# Tuning a minibinder against a Streptococcus ToxN/AbiQ toxin

The target was a type III toxin-antitoxin system toxin of the ToxN/AbiQ family, from Streptococcus.

Target sequence: MTEFSFHFISDSYINYLRKKEPHIQENKKGTRPYLVLGVAINGLEYYIPFSSPKFIENETGEITYSAPKIHKNLFHTLSRVNSEGKVEYLGNLLINNMLPAPLTEVDFIDFKELFATDKQYAILLSKQYDVVKNDIEKIVAQALKVYNMRVGVGELSDLNPYQTLIKNQCCDFQLLELMKSNYEK

Starting binder: RRRRRSFDVREAVERIRELLRSGNPKEAARLFLRYMDNDPDNDDAIELFRVVADASDDTFKEILAAFR

In silico complex, binder last:
């Protein structure tokens, strides 16, 4: 089984990246968790941000799940069947916004320590951990595909509609790699 | 590794699960906290969390309230 872990990333580093890459998610004052894959992408560890599940109320008051407004290939939805036989949506991994980070700017999430700080959040995050454990090989394969598609689009001016969508909806991974290198001096 | 007060996490999970099945969420929460006080490693903590995370929404709310 592919190894993985959850980490927080410092506000200072995320704000540094956001200066040149507006796709990078707001870091919620250091409380956004990231998934770290046990495999390298371009020789680097990439961090995939979690996003909370979103629900919308329709005109009859019914609450329904609202998927991210990006191409379906660019994110992975975390869901499970709960003890009552119903689908429980736990949020999304925004693979389009994955980023490399220096080891000095990341903090491993220890679930016992998290429980001491926020018991409900620790238990919620453990549900996501279990789903990621079941899905990890699909997530790795998807992350590799997204990386290669975005890098392959490059700076070409003659893009088909799908290539244009990939360019517009993904971070510029090569820019982020350069920015990480510059941050490390 | 310095040995903590050890416990079988599978036994702990089953004891907590039995209390939940018998309608005793306050007692389940107290027992859960007792196992967490034994300083479980990350994998054992996640195993304990799973039994609470798998409870119905109403039971989960009662467990959270009992943690206070």
């Amino acid at each position: 089984m592919t190894e993985f872990s959850f980490h927080f990333i410092s506000d200072s580093y995320i704000n540094y990246l956001r200066k040149k890459e507006p796709h990078i998610q707001e870091n919620k004052k250091g409380t956004r968790p990231y998934l770290v894959l046990g495999v390298a992408i371009n020789g680097l560890e990439y961090y995939i941000p979690f996003s909370s599940p979103k629900f919308i109320e329709n005109e009859t008051g019914e609450i329904t799940y609202s998927a991210p407004k990006i191409h379906k290939n660019l994110f992975h939805t975390l869901s499970r069947v709960n003890s009552e036989g119903k689908v429980e949506y736990l949020g999304n991994l925004l693979i389009n916004n994955m980023l490399p980070a220096p080891l000095t700017e990341v903090d491993f999430i220890d679930f016992k320590e998290l429980f001491a700080t926020d018991k409900q959040y620790a238990i919620l995050l453990s549900k996501q951990y279990d789903v990621v454990k079941n899905d990890i090989e699909k997530i790795v394969a998807q992350a590799l595909k997204v990386y290669n598609m975005r890098v392959g689009v490059g700076e070409l001016s003659d893009l088909n509609p799908y290539q244009t969508l990939i360019k517009n909806q993904c971070c510029d991974f090569q820019l982020l790699e350069l920015m990480k290198s510059n941050y490390e001096k | 590794r310095r040995r903590r007060r050890s416990f079988d996490v599978r036994e702990a999970v089953e004891r907590i699960r039995e209390l939940l099945r018998s309608g005793n969420p306050k007692e389940a929460a107290r027992l859960f906290l007792r196992y967490m006080d034994n300083d479980p490693d990350n994998d054992d903590a996640i195993e304990l969390f799973r039994v609470v995370a798998d409870a119905s929404d109403d039971t989960f709310k009662e467990i959270l309230a009992a943690f206070r």

All structures and binding effects here were computed, not measured.

## Step 1: D54K and D57Y

The binder bearing D54K and D57Y was predicted to engage the target far less tightly than the starting design. Binder D54, in helix 3, had formed a salt bridge with target R80 and a backbone hydrogen bond to target S83, while D57 grazed target E84. The variant found no reliable placement. Lysine facing arginine plausibly turned attraction into repulsion, though neither substitution was tested alone.

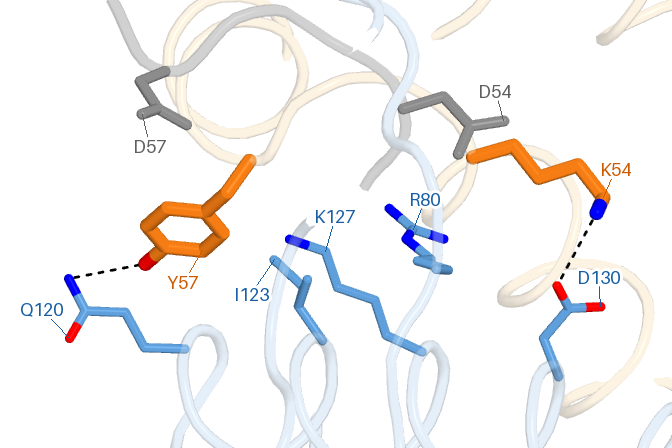
D54K and D57Y near target R80, K127 and D130, with old side chains gray, new ones orange and target residues blue. These views use one predicted model apiece and draw its polar contacts as dashes; only those that persist from model to model count as bonds in the text.

## Step 2: D39N, R50L and D54T

Versus the starting design, D39N, R50L and D54T were predicted to bind much worse. Binder D39, R50 and D54 had formed salt bridges with target K112, D130 and R80, respectively. Neutralizing all three probably explained the lack of a dependable complex.

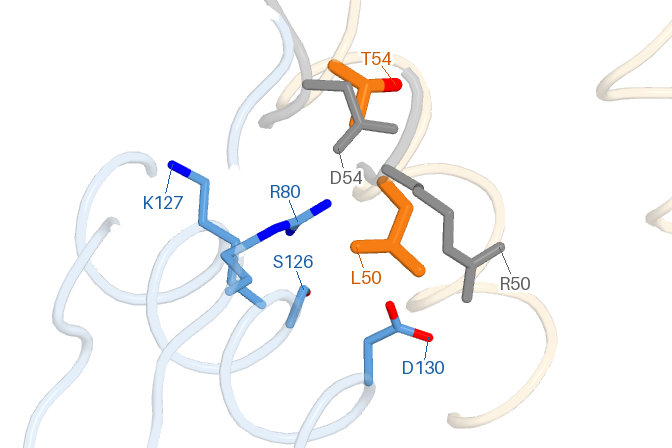
R50L and D54T beside target R80, K127 and D130.

## Step 3: L33Y, P40Y and F60L

L33Y, P40Y and F60L appeared highly detrimental to predicted binding, so the starting design stayed. Binder L33 had rested against target F115, P40 had brushed target K112, and F60 had covered target I123. The variant's placement was too uncertain to single out a cause.

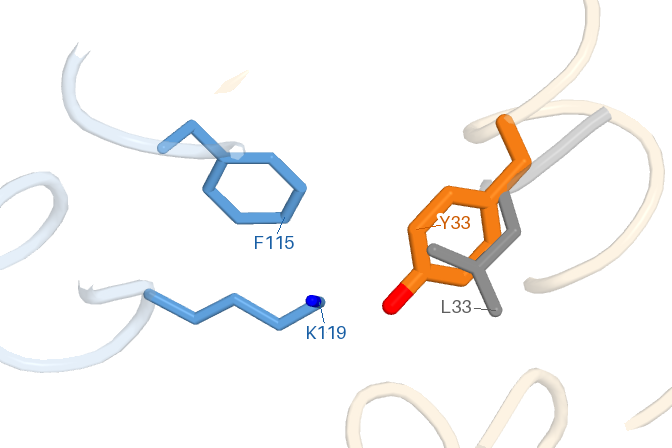
L33Y near target F115 and K119.

## Step 4: D43Y, F49L and L64I

The D43Y, F49L and L64I change helped predicted binding, and all three were carried forward. In binder helix 3, L49 kept phenylalanine's contacts with target F111, F115 and A122 but gave up I123 and S126, while Y43 only skimmed target Y129. In helix 4, I64 met target F115, whereas leucine had touched Q120.

Binder A45 also gained target F111 and K112, and P40 settled against K112, although backbone hydrogen bonds to target R80 and S83 disappeared. The smaller leucine may have let the binder seat differently on this hydrophobic patch.

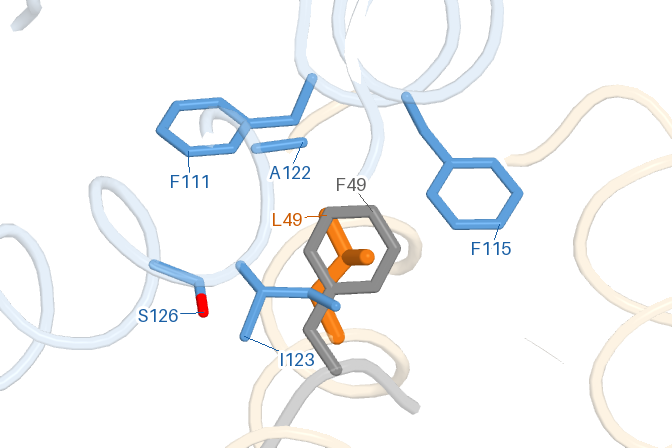
F49L among target F111, F115, A122, I123 and S126.

## Step 5: I64L

If tested, I64L would be expected to come out behind the best design so far. Binder I64 had lain against target F115, whereas leucine only grazed target K119. This isolated reversal suggested that isoleucine's shape had contributed to the previous gain, and I64 stayed.

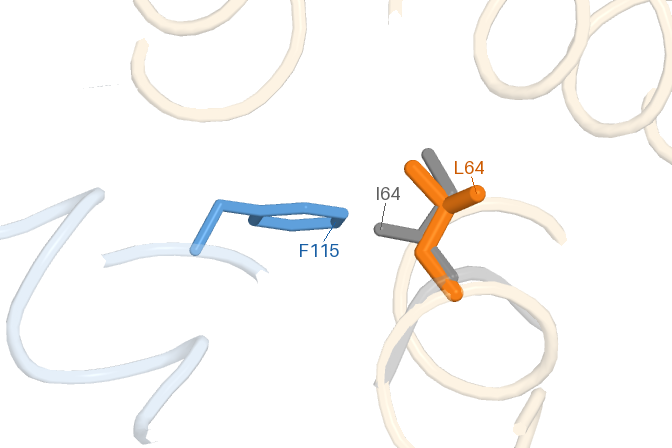
I64L beside target F115.

## Step 6: M36K and L49M

The binder bearing M36K and L49M was predicted to engage the target much less tightly than the best design so far. Binder M36, in helix 2, had contacted target K112 and F115, and L49 had filled the neighboring hydrophobic patch. No credible complex emerged. A positive charge beside target K112 was a likely problem, but L49M could have contributed.

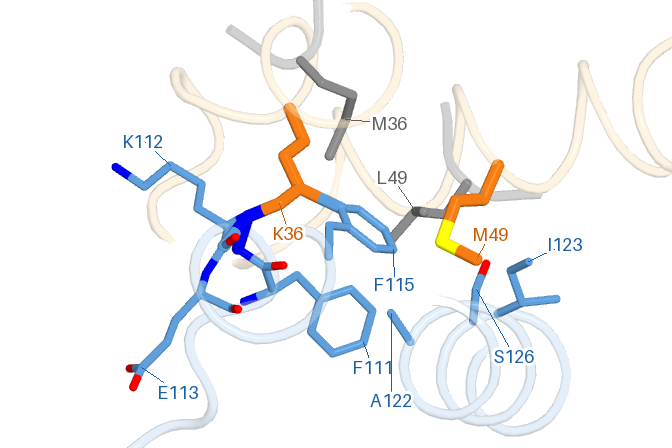
L49M and M36K near target F111, K112 and F115.

## Step 7: A53F

Versus the best design so far, A53F was predicted to bind far worse. Binder A53 had tucked its methyl group against target K127, and with phenylalanine the binder had no well-defined position. Helix 3 probably ran too close to the target here to admit a ring.

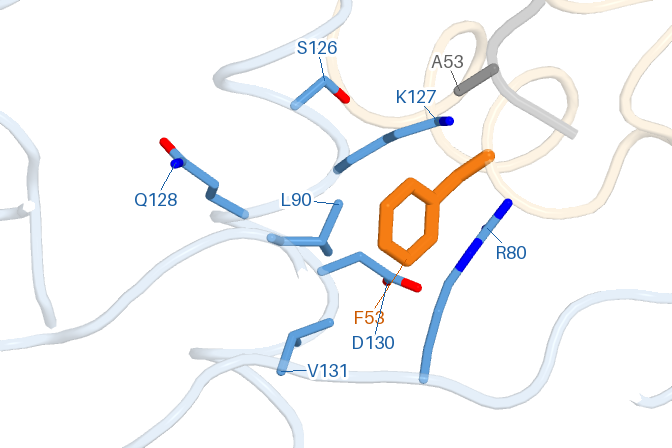
A53F amid target R80, K127, D130 and V131.

## Step 8: Y43Q, I46V and A53T

Y43Q, I46V and A53T appeared strongly detrimental to modelled binding. Binder Q43 brushed target K133 instead of Y129. V46 retained target F111 and Y129 and added S126, while T53 added target I123 to K127.

However, binder A45 lost target F111 and K112, and L49 also lost F111. Although binder N42 regained that ring, looser packing around it may have outweighed the new contacts.

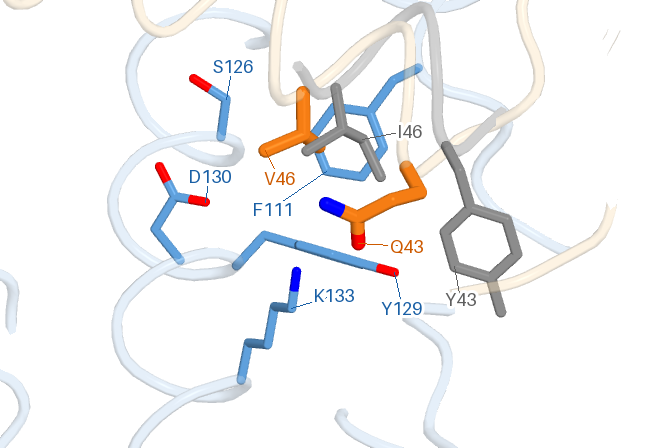
I46V and Y43Q near target F111, Y129 and K133.

## Step 9: A45G, I46L and E47H

The A45G, I46L and E47H change badly hurt predicted binding and left no trustworthy complex. Binder A45 and I46 had both touched target F111, while E47 scarcely reached target K133. Glycine removed a contacting methyl group and tends to destabilize helices, making it a plausible but unproven cause.

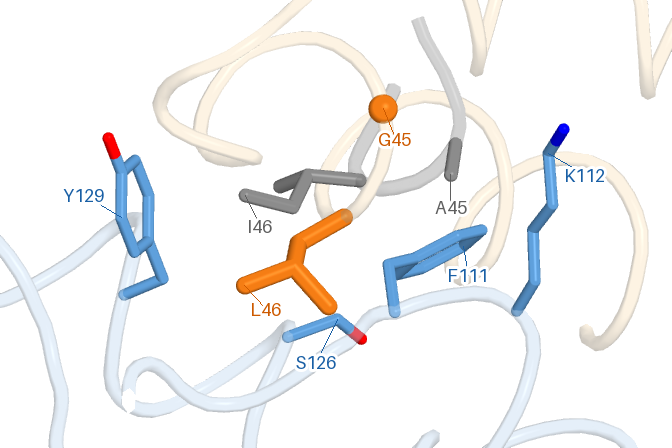
I46L and A45G beside target F111, K112 and Y129.

## Step 10: F60Y

If tested, F60Y would be expected to come out ahead of the best design so far, and it was kept. Binder F60, in helix 4, no longer had a steady partner, whereas tyrosine leaned against target I123. Binder L49 regained target S126, and A53 recovered its backbone hydrogen bond to target R80, although I64 left target F115. The hydroxyl had no identified hydrogen-bond partner, so the benefit may have come from a shift in seating.

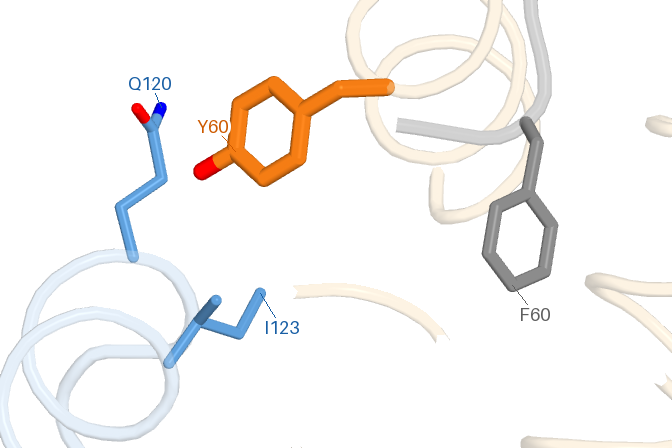
F60Y near target Q120 and I123, with the old binder laid onto the new pose.

## Step 11: P40Y and Y60F

The binder bearing P40Y and Y60F was predicted to engage the target far less tightly than the best design so far. Reverting binder position 60 lost the contact with target I123, consistent with step 10. In the binder's loop, Y40 only skimmed target K112, which proline had pressed against. Binder M36 and the D39 salt bridge also let go of that lysine, and a new backbone hydrogen bond from N38 apparently did not compensate.

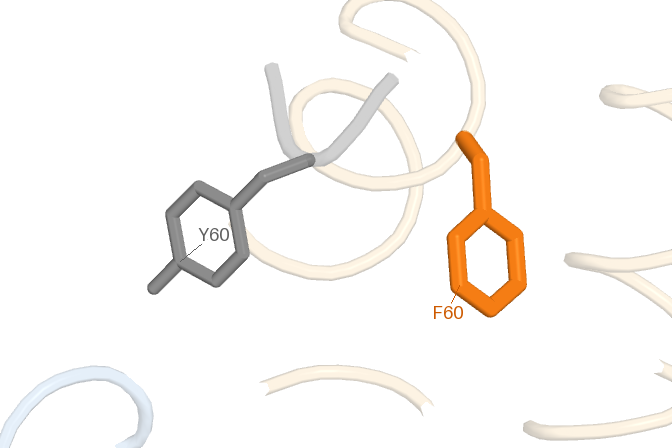
Y60F, with the old binder laid onto the new pose and no target residue close enough to draw.

## Step 12: D39E, L49W and R50F

Versus the best design so far, D39E, L49W and R50F were predicted to bind much worse. The variant could not be placed reliably. Binder D39 and R50 had paired with target K112 and D130, and L49 had nestled among five target residues, including F111 and F115. Two adjacent aromatic rings may have overcrowded this face of helix 3.

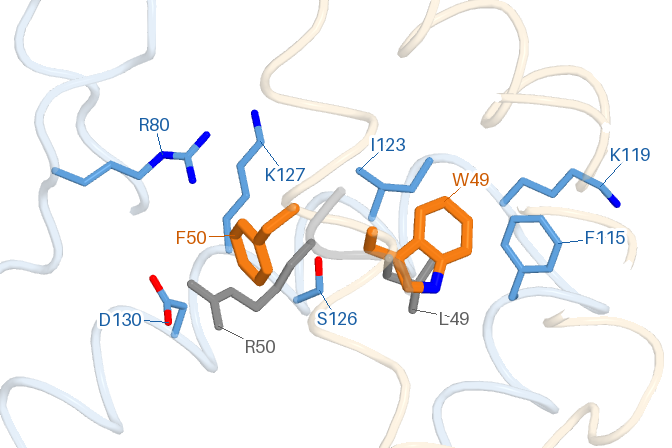
R50F and L49W near target F115, I123 and D130, with the variant laid onto the earlier design's pose.

## Step 13: L33H and E47D

L33H and E47D appeared very detrimental to predicted binding. Binder H33 still touched target F115, and D47 lost only a marginal contact with target K133. Histidine's polarity may have suited the phenyl ring poorly, and binder R50 now approached the like-charged K133, but the contacts did not fully explain so large a drop.

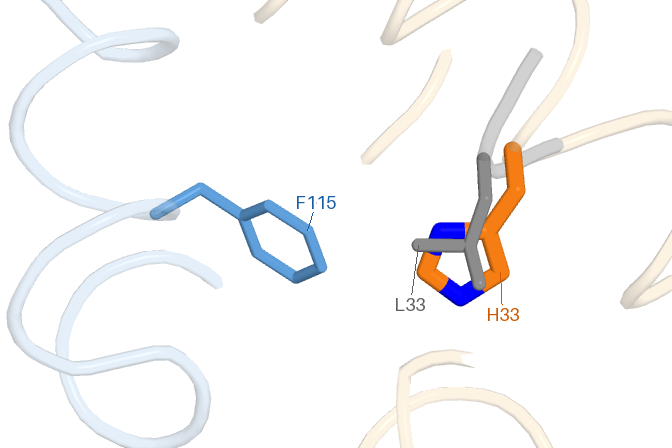
L33H against target F115.

## Step 14: R50M and R68Q

The R50M and R68Q change helped predicted binding, and both were carried forward. Binder M50 gave up arginine's salt bridge with target D130 but lay along S126, K127 and D130, and binder N42 regained target F111. Neither residue at the binder's C-terminal position 68 touched the target steadily. Methionine's flexible, nonpolar chain was therefore the likelier contributor, though it was not isolated.

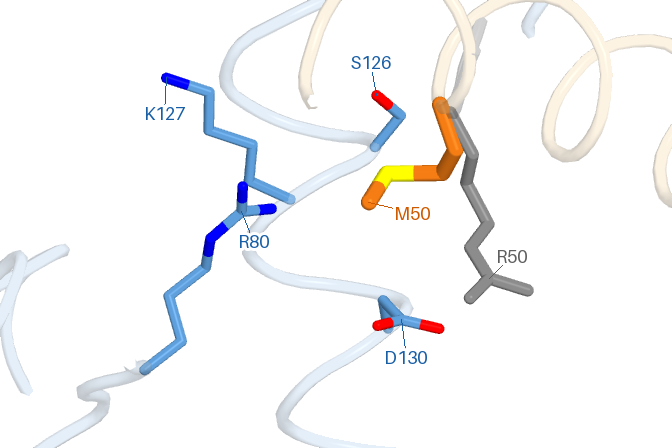
R50M alongside target S126, K127 and D130.

## Step 15: M50G and F67L

If tested, M50G with F67L would be expected to come out behind the best design so far. Binder G50 kept only a faint touch on target S126, and N42 lost its packing against target F111. Binder L67 preserved phenylalanine's contacts with target F115 and K119, so the missing methionine seemed the more probable cause.

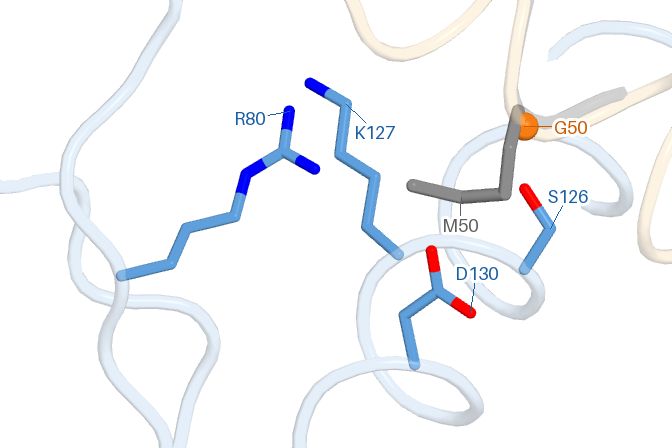
M50G near target S126, K127 and D130.

## Step 16: N42W

The binder bearing N42W was predicted to engage the target less tightly than the best design so far. Binder N42, in helix 3, had touched target F108 and F111 and hydrogen-bonded to the backbone of I109 and F111. Tryptophan reached target F108, D110 and Y129 but lost both bonds, suggesting that polar fit mattered more than bulk here.

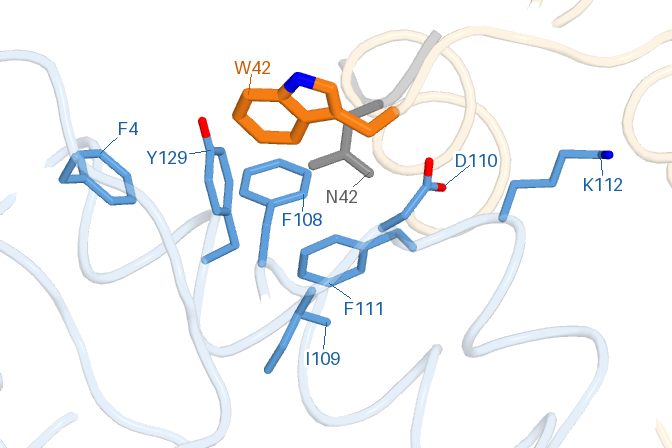
N42W among target F108, I109, D110, F111 and Y129.

## What this target wants from a binder

The best design came from step 14. It carried D43Y, F49L, R50M, F60Y, L64I and R68Q, and was predicted to bind far better than the start, with a confidently modelled interface.

Final binder: RRRRRSFDVREAVERIRELLRSGNPKEAARLFLRYMDNDPDNYDAIELLMVVADASDDTYKEIIAAFQ

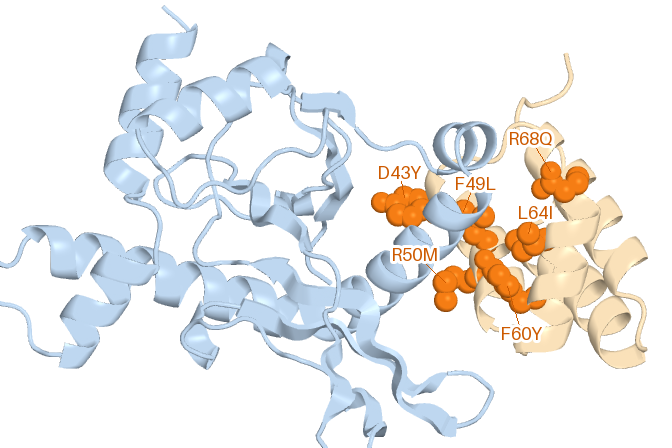
The final complex, with the target pale blue, the binder pale orange and side chains that differ from the start as orange spheres.

The predictions favored nonpolar coverage of target F111 and F115, supplied by binder F32, L33, M36, A45, I46, L49 and F67. Moderate size seemed to suit binder position 49, and flexible methionine suited position 50 along target S126, K127 and D130. Single substitutions supported a small residue at binder position 53, tyrosine over phenylalanine at 60, and isoleucine over leucine at 64.

Around that core, the predictions favored binder N42 for bonding to the target backbone. The best design also retained binder D39 and D54 opposite target K112 and R80, and P40 against K112.

The clearest things to avoid were bulky rings at binder positions 42 and 53. Evidence from combined substitutions also argued, less firmly, against lysine at 36 or 54, polar rings at 33, tyrosine at 40, tryptophan at 49, and glycine at 45 or 50.